Scientist: An arginine at the end of a strand, with another arginine and a phenylalanine just beyond it, marks this site on ATP-dependent RecD-like DNA helicase.

The target sequence is: MIAAQKNSRPAATSFICVLRRAAFVAPNSFYQVLYVQVLEAPFAKKQAEITVVGRFGQLKVGQAYRFIGYWQTRARFGNQFRAVDYQEVREDLHGQE

The starting antibody Fv is: VH: QVQLVESGGGVVQPGRSLRLSCAASGFSLSIIEVHWVRQAPGKGLEWVAVIDVFGGEKYSVDSVKGRFTISRDNSKNTLFLQMNSLRAEDTAVYYCAKGLGYFLDNDAFDVWGQGTTVTVSS VL: QSVLTQPPSVSAAPGQKVTISCSGSSSNIGKYAVSWYQQLPGTAPKLLIYDNDERLSGIPDRFSGSKSGTSTTLGITGLQTGDEADYYCGTEDDSIKGVVFGGGTKLTVL

Modelled complex:
């Protein structure tokens, strides 16, 4: 018997963006809905606005992040990027003033 | 613990109105969506309506549009379904059903109430 | 008639395996995550499978889900008489902007 073939999620992807707003932060949970603006992504132009959902620690508006995850869609809410991991992206500080 | 309790069902004549309530405990309606789903006697499940958590776009199955209005009172953690112009085909057990995750996460229903019965009989 | 199509009934002997199919379209199953529900007689529905193939905590691994294209399947192995119930698939749908269910499948364990 051949096992039923699973329709898997798309392969994980990542992008770099600036956090513009935490639109929703669930009480007593790390779940958040973020609006971000793309700096560098394989699927969107720089400056594109994207909704990111996931579980995050305390994030800072104006800070750059790399989010790793998948696209998902909901009939009433359209497309969101579901992050399963993230990292802060810091500007290099040059030794000059 | 998470619990949903429906109330307000009864026997009514066609053209009359009923208002159903769904009391939620163990979670907040302000952050997790709860839907109305009904089941006619001997028939399958039919999704009826949802109101989103932000105040709130309302969505419903076509057969009840213009007649049923979903609403909520977050201070009482209670969801409502106002059913006007009732018809024989609205006869069903009415359940409220909780979304598995937060509103953008998943629409699967992990907690259901016991249901309240609405009978529309002429 | 329901938006998602399930066989009205299936049957198998205790210990056997059964599958329950659910067919939809590109505007529902082909696009959105699928869930499966068990309804024992006289009770509210109970979630078994969400996100196509994830079991809810506490559901035995003899229940499984899969999706291919616009179709989804619930598999049940090691059938027990307590599995006798109605089973429903569910997913989101573009046209109603809400949830649609299959018509239900009555499982009889003989």
């Amino acid at each position: 018997m051949i096992a039923a073939q699973k329709n898997s999620r798309p392969a994980a992807t990542s992008f770099i963006c600036v956090l513009r707003r935490a639109a929703f932060v669930a009480p007593n949970s790390f779940y958040q809905v973020l609006y971000v603006q793309v700096l560098e992504a394989p699927f969107a132009k720089k400056q594109a606005e994207i909704t990111v959902v996931g579980r995050f620690g305390q994030l800072k508006v104006g800070q750059a992040y790399r989010f790793i995850g998948y696209w998902q869609t909901r009939a009433r809410f359209g497309n969101q990027f579901r992050a399963v991991d993230y990292q802060e992206v810091r500007e290099d500080l040059h030794g000059q003033e | 613990q998470v619990q949903l309790v429906e109330s307000g069902g009864g026997v009514v004549q066609p053209g009359r109105s009923l208002r159903l309530s769904c009391a939620a405990s163990g979670f907040s309606l302000s952050i997790i969506e709860v839907h109305w789903v009904r089941q006619a006697p001997g028939k399958g499940l039919e999704w009826v309506a949802v109101i989103d958590v932000f105040g709130g776009e309302k969505y419903s199955v076509d057969s009840v549009k213009g007649r049923f209005t979903i609403s909520r009172d977050n201070s009482k953690n209670t969801l409502f379904l106002q059913m006007n112009s009732l018809r024989a085909e609205d006869t069903a057990v009415y359940y409220c059903a909780k979304g598995l995750g937060y509103f953008l996460d998943n629409d699967a229903f992990d907690v259901w109430g016991q249901g309240t019965t609405v009978t529309v009989s002429s | 008639q329901s938006v998602l199509t399930q066989p009205p009934s299936v049957s198998a002997a205790p210990g056997q395996k059964v599958t329950i199919s659910c067919s939809g379209s590109s505007s529902n199953i082909g696009k959105y995550a699928v869930s499966w529900y068990q309804q024992l007689p006289g009770t509210a529905p109970k979630l078994l499978i969400y996100d196509n193939d994830e079991r809810l905590s506490g559901i035995p691994d003899r229940f499984s889900g899969s999706k291919s294209g616009t179709s989804t399947t619930l598999g049940i192995t090691g059938l027990q008489t307590g599995d006798e119930a109605d089973y429903y698939c569910g997913t989101e749908d573009d046209s109603i902007k809400g949830v649609v269910f299959g018509g239900g499948t009555k499982l009889t364990v003989l």

How do they meet?

Colleague: All structures and outcomes here are computed, not measured. Numbering is sequential along each chain; HC and LC mark the antibody's heavy and light chains, and unprefixed residues are the target's. Your arginine, Arg74, pairs with LC Glu92, and Arg76 pairs with HC Glu33. CDR-H3 lies across Phe24, Tyr31, Val33 and Phe77.

Scientist: What does HC Tyr102Met/LC Lys97His do?

Colleague: HC Tyr102, in CDR-H3, rests against Ala26, Ser29 and Tyr31, while LC Lys97, in CDR-L3, only grazes Ala75 and Arg76. The modelled interaction gets weaker. No reliable pose emerges, so losing the aromatic ring's packing is only a possible cause.

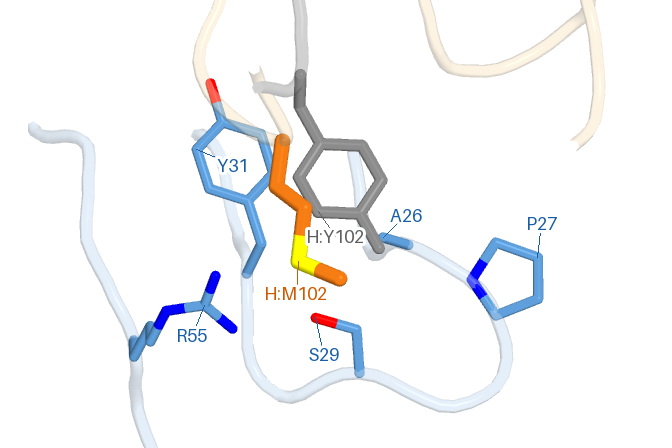
HC Tyr102Met is overlaid on the earlier pose near Ala26, Ser29 and Tyr31, with the old side chain gray, the new one orange and target residues blue. Each close-up shows one of several predicted models, with close polar atoms joined by dashes; a bond that most other predictions lack is treated as absent in the text.

Scientist: And HC Asp52Tyr/HC Asn106Gly?

Colleague: HC Asp52, in CDR-H2, sits at the edge of Arg76 and Phe77, and HC Asn106, in CDR-H3, brushes Arg74. This variant comes out far behind in the prediction. Its placement is uncertain, but tyrosine might crowd the site, or glycine might loosen the loop.

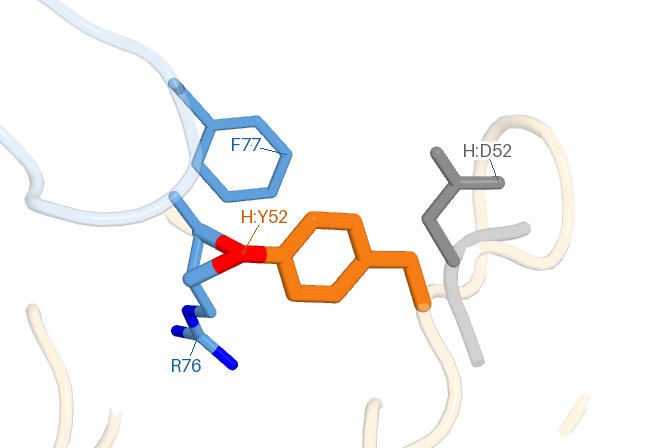
HC Asp52Tyr is shown beside Arg76 and Phe77.

Scientist: How about HC Glu33Gly/HC Asn106Ser?

Colleague: HC Glu33 supplies CDR-H1's salt bridge to Arg76, and HC Asn106 has that faint contact with Arg74. The pair is predicted to be neutral and is not kept. Glycine makes no stable contact, and serine just reaches Arg74 and Arg82. HC Asp52 now pairs with Arg76, which probably compensates for the missing acid.

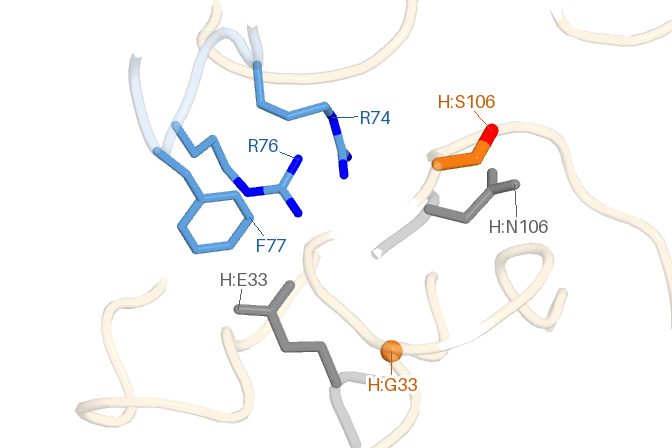
HC Glu33Gly/HC Asn106Ser appears with Arg74, Arg76 and Phe77.

Scientist: What happens with HC Ile31Val/HC Leu104Met?

Colleague: HC Ile31, in CDR-H1, lies against Phe24 and Pro27. HC Leu104, in CDR-H3, contacts Val33, Val53 and Phe77, and its backbone hydrogen-bonds to Gln72. The modelled interface improves, making this the best design so far. Valine keeps the same partners. Methionine stays on Val33 and Phe77 while its backbone bonds to Arg74 and Gln80. The HC Phe103 backbone switches from Arg74 to Tyr31, and LC Glu54 pairs with Arg9. Flexible methionine may let the loop settle better, though neither swap is tested alone.

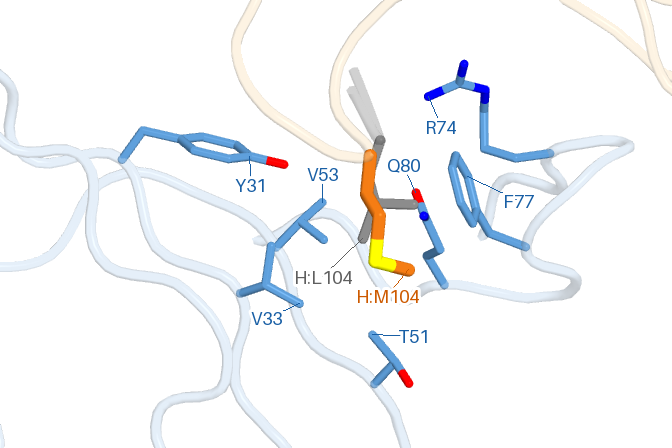
HC Leu104Met is shown among Val33, Val53, Arg74, Phe77 and Gln80.

Scientist: With those carried forward, what about HC Tyr59Asn/HC Tyr102Ser?

Colleague: HC Tyr59, in CDR-H2, leans on Arg76, and HC Tyr102 now covers Phe24, Ala26, Ser29 and Tyr31. The change is predicted to be deleterious. Asparagine still meets Arg76, but serine hardly reaches Tyr31, and the antibody shifts. Serine is probably too small to replace the ring.

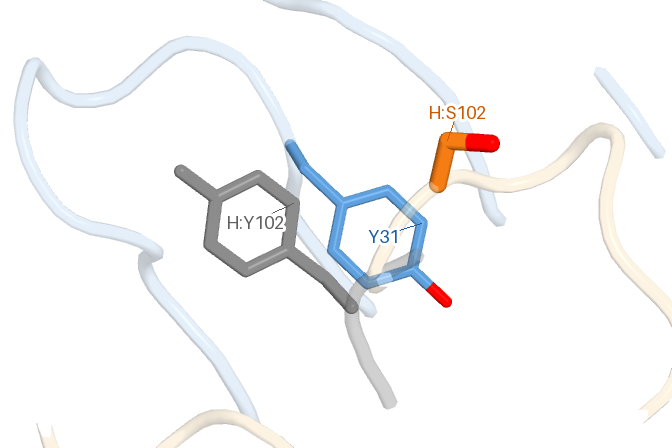
HC Tyr102Ser appears beside Tyr31, with the old binder overlaid on the new pose.

Scientist: How does LC Glu54Gln/LC Glu92His fare?

Colleague: LC Glu54, in CDR-L2, forms a salt bridge with Arg9. LC Glu92, in CDR-L3, forms one with Arg74, lies against it and Ala75, and hydrogen-bonds to the Ala75 backbone. The modelled interaction gets much weaker. Glutamine hydrogen-bonds to Arg9, histidine retains only packing against Ala75, and the pose moves. Removing negative charges that face arginines is the likely cost.

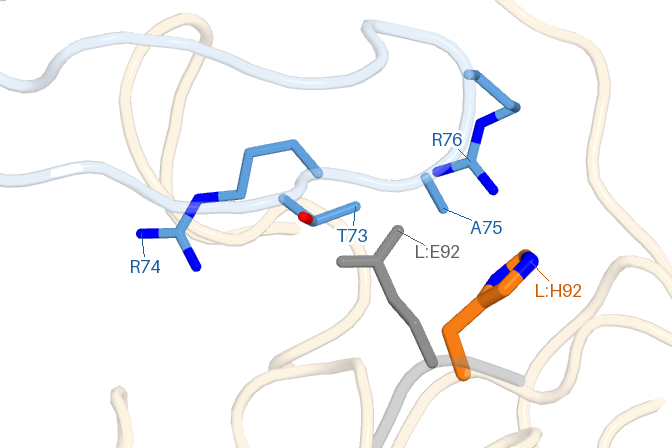
LC Glu92His is shown with Thr73, Arg74, Ala75 and Arg76.

Scientist: And HC Met104Pro/LC Tyr32Asn?

Colleague: HC Met104 combines hydrophobic packing with backbone bonds to Arg74 and Gln80, while LC Tyr32, in CDR-L1, lies along Thr73, Arg74 and Ala75. The modelled interface deteriorates sharply, with no trustworthy pose to inspect. Proline lacks an amide hydrogen and could distort the loop, and asparagine offers less surface than tyrosine.

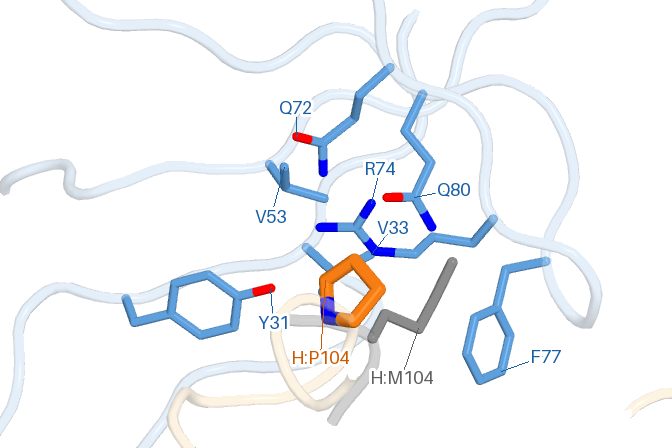
HC Met104Pro appears near Val33, Arg74, Phe77 and Gln80.

Scientist: What comes of HC Tyr102Trp/HC Met104Glu?

Colleague: The tyrosine spans Phe24, Ala26, Ser29 and Tyr31, and the methionine sits on Val33 and Phe77. Together these swaps are predicted to be strongly deleterious. Tryptophan keeps only Tyr31, and glutamate leaves the hydrophobic patch to pair with Arg82. That salt bridge apparently cannot repay the lost packing and backbone bonds.

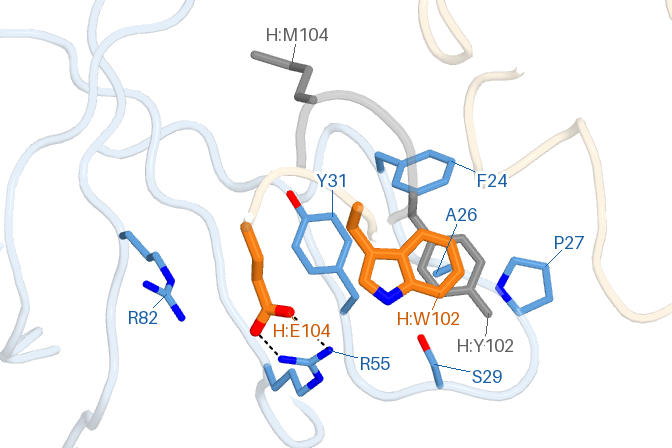
HC Tyr102Trp/HC Met104Glu is shown with Phe24, Ala26, Ser29, Tyr31 and Arg82.

Scientist: And HC Tyr102Phe/HC Met104Gly, at the same positions?

Colleague: Starting from those same contacts, this variant comes out behind in the prediction. Phenylalanine holds Ser29 and Tyr31 but loses Phe24 and Ala26. Glycine keeps the backbone bond to Arg74 but has no side chain for Val33 and Phe77. Reduced packing at either position could be responsible.

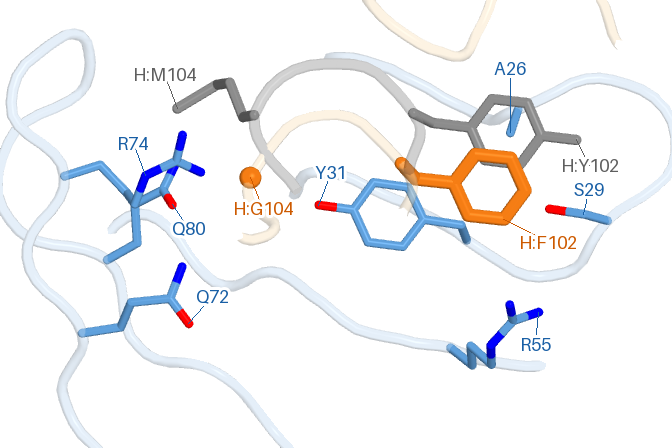
HC Tyr102Phe/HC Met104Gly appears with Ser29, Tyr31, Arg74 and Gln80.

Scientist: What about HC Asp105Pro/HC Asn106Tyr?

Colleague: HC Asp105, in CDR-H3, rests on Tyr31, pairs with Arg82 and bonds through its backbone to Tyr31 and Arg74. HC Asn106 skims Arg74. The modelled interaction becomes far weaker. The pose is too uncertain to explain why, though proline could disrupt the backbone bonding and tyrosine may be hard to accommodate.

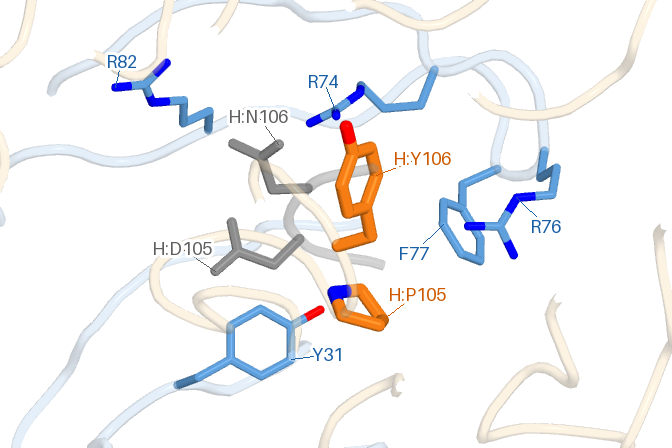
HC Asp105Pro/HC Asn106Tyr is shown near Tyr31, Arg74 and Arg82.

Scientist: What does HC Asp105Glu/LC Tyr32His do?

Colleague: The aspartate engages Tyr31, Arg74 and Arg82, and the tyrosine lines Thr73 through Ala75. This variant comes out ahead in the prediction and becomes the best design so far. Glutamate stays on Tyr31 and pairs with Arg55, while LC Asp51 takes over Arg82. Histidine preserves the packing and adds a hydrogen bond to the Thr73 backbone, and the HC Asn106 backbone now bonds to Arg74. The acid's longer reach, the polar ring or both may help.

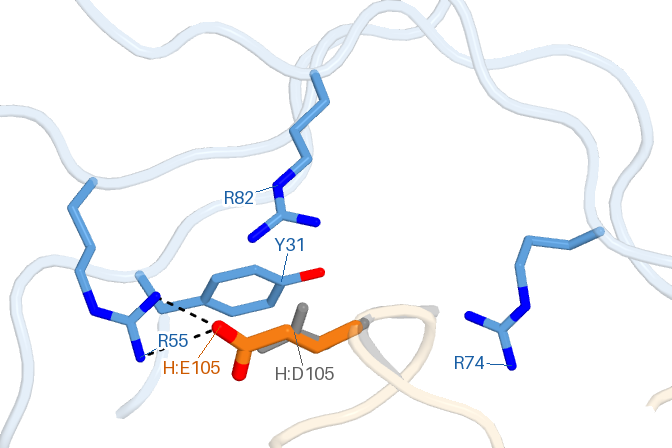
HC Asp105Glu appears among Tyr31, Arg55, Arg74 and Arg82.

Scientist: From there, how does HC Phe103Met/LC Asp53Glu fare?

Colleague: HC Phe103, in CDR-H3, contacts Phe24 and Phe77, with its backbone bonded to Tyr31. LC Asp53, in CDR-L2, now pairs with Arg9. The modelled interface deteriorates. Methionine keeps Phe24 and the backbone bond but loses Phe77, and glutamate gives up Arg9 for a glancing contact with Asn7. A ring may span the phenylalanines better, and preserving a charge need not preserve its salt bridge.

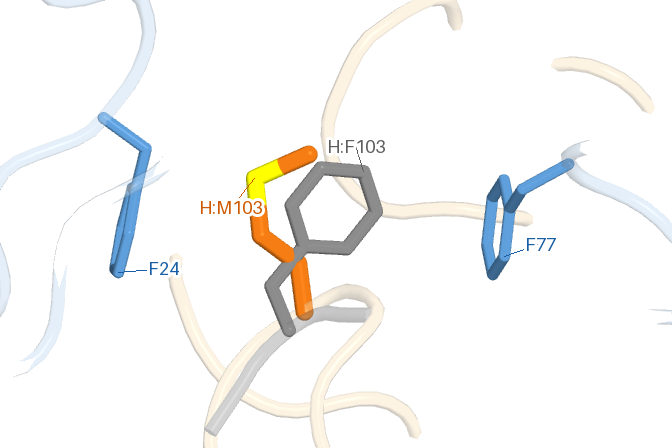
HC Phe103Met is shown with Phe24 and Phe77.

Scientist: And LC Asp53Lys/LC Glu92Asp?

Colleague: LC Asp53 faces Arg9, and LC Glu92 holds Arg74 and Ala75. The prediction puts this variant far behind. The antibody shifts, lysine settles against Asn7, and LC Glu54 also loses Arg9. The shorter aspartate still pairs with Arg74 but misses the Ala75 backbone. Charge repulsion near Arg9 and reduced reach are both plausible causes.

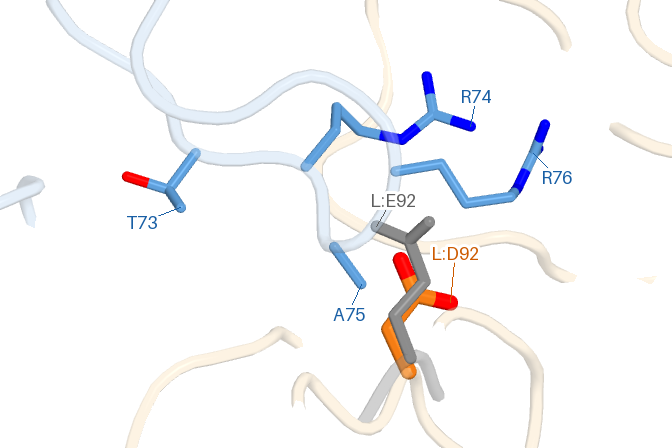
LC Glu92Asp appears beside Thr73, Arg74, Ala75 and Arg76.

Scientist: What happens with HC His35Glu/HC Asn106Tyr?

Colleague: HC His35, in CDR-H1, scarcely meets Arg76, and HC Asn106 has its backbone bond to Arg74. The modelled interaction gets weaker. The new glutamate pairs with Arg76, but HC Glu33 stops doing so, and tyrosine only grazes Arg74. LC Asp51 and LC Asp53 lose their salt bridges too. The added acid seems merely to replace an existing partner while other contacts slip.

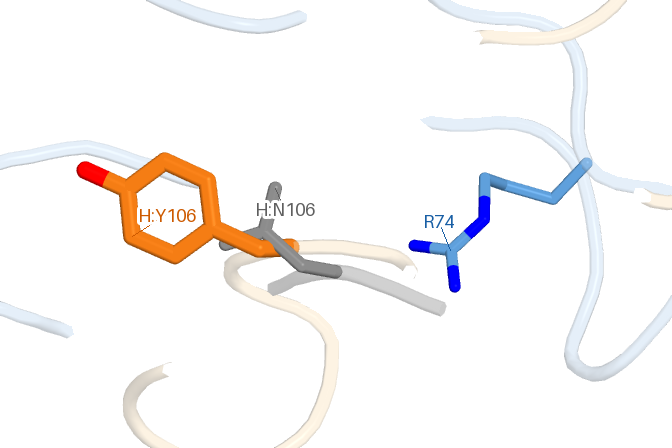
HC Asn106Tyr is shown next to Arg74.

Scientist: How about HC Phe54Leu/HC Phe103Tyr?

Colleague: HC Phe54, in CDR-H2, now only brushes Ala23 and Phe24, while HC Phe103 spans Phe24 and Phe77. The pair is predicted to be beneficial and joins the best design so far. Leucine nestles against Phe24, tyrosine retains the ring's contacts and the backbone bond to Tyr31, and HC Asp52 gains a salt bridge with Arg76. Leucine may fit more snugly, but the swaps are not separated, and the contacts show no role for the new hydroxyl.

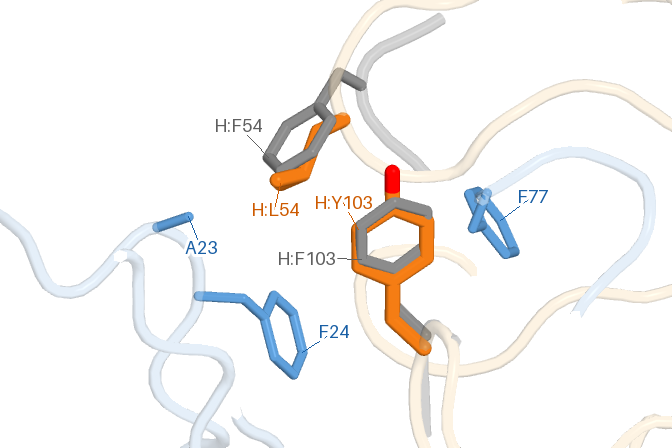
HC Phe54Leu/HC Phe103Tyr appears with Ala23, Phe24 and Phe77.

Scientist: What does HC Glu33Tyr/LC Asp94Val do on that background?

Colleague: HC Glu33 pairs with Arg76, and LC Asp94, in CDR-L3, lies at the fringe of Ala75. The modelled interface deteriorates. Tyrosine rests on Arg76 and Phe77, and valine remains peripheral. HC Asp107 gains salt bridges to Arg74 and Arg76, but HC Asn106 loses its bond to Arg74 and LC Asp53 loses Arg9. These mixed changes give no clear explanation.

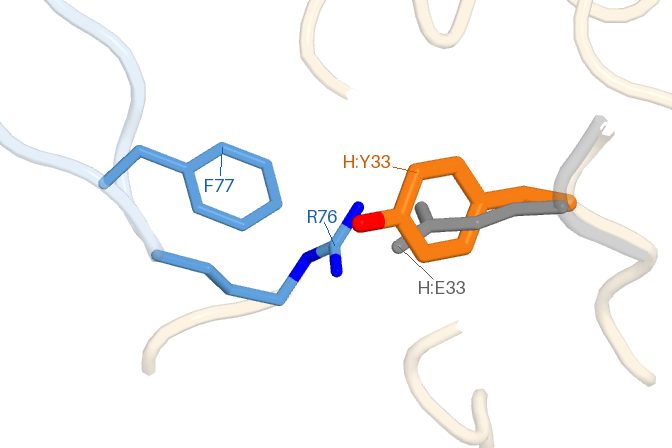
HC Glu33Tyr is shown near Arg76 and Phe77.

Scientist: Which design is best overall?

Colleague: The one carrying HC Ile31Val/HC Phe54Leu/HC Phe103Tyr/HC Leu104Met/HC Asp105Glu/LC Tyr32His. It comes out far ahead of the start in the prediction, with a confidently modelled interface.

Its sequence is: VH: QVQLVESGGGVVQPGRSLRLSCAASGFSLSVIEVHWVRQAPGKGLEWVAVIDVLGGEKYSVDSVKGRFTISRDNSKNTLFLQMNSLRAEDTAVYYCAKGLGYYMENDAFDVWGQGTTVTVSS VL: QSVLTQPPSVSAAPGQKVTISCSGSSSNIGKHAVSWYQQLPGTAPKLLIYDNDERLSGIPDRFSGSKSGTSTTLGITGLQTGDEADYYCGTEDDSIKGVVFGGGTKLTVL

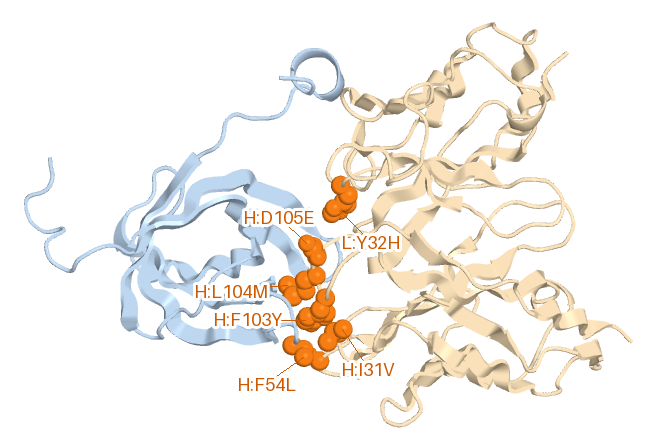
The whole final complex shows the target in pale blue and the binder in pale orange, with side chains that differ from the start as orange spheres.

Scientist: So what does this target want from a binder?

Colleague: The swaps come in pairs, so individual preferences are inferences. The predictions favor hydrophobic cover for Phe24, Tyr31, Val33 and Phe77: tyrosines at HC 102 and HC 103, methionine at HC 104, and modest aliphatic side chains at HC 31 and HC 54.

Around that patch, they favor acids of suitable length facing the arginines: LC Glu92 for Arg74, HC Glu33 and HC Asp52 for Arg76, HC Glu105 for Arg55, LC Asp51 for Arg82, and LC Asp53 and LC Glu54 for Arg9. At LC 32, they favor a ring that can also hydrogen-bond to the Thr73 backbone.

They disfavor proline at HC 104 or HC 105, where the backbone bonds to the target, glycine or an acid at HC 104, bulky rings at HC 52 or HC 106, and removing or reversing the light chain's negative charges opposite arginines.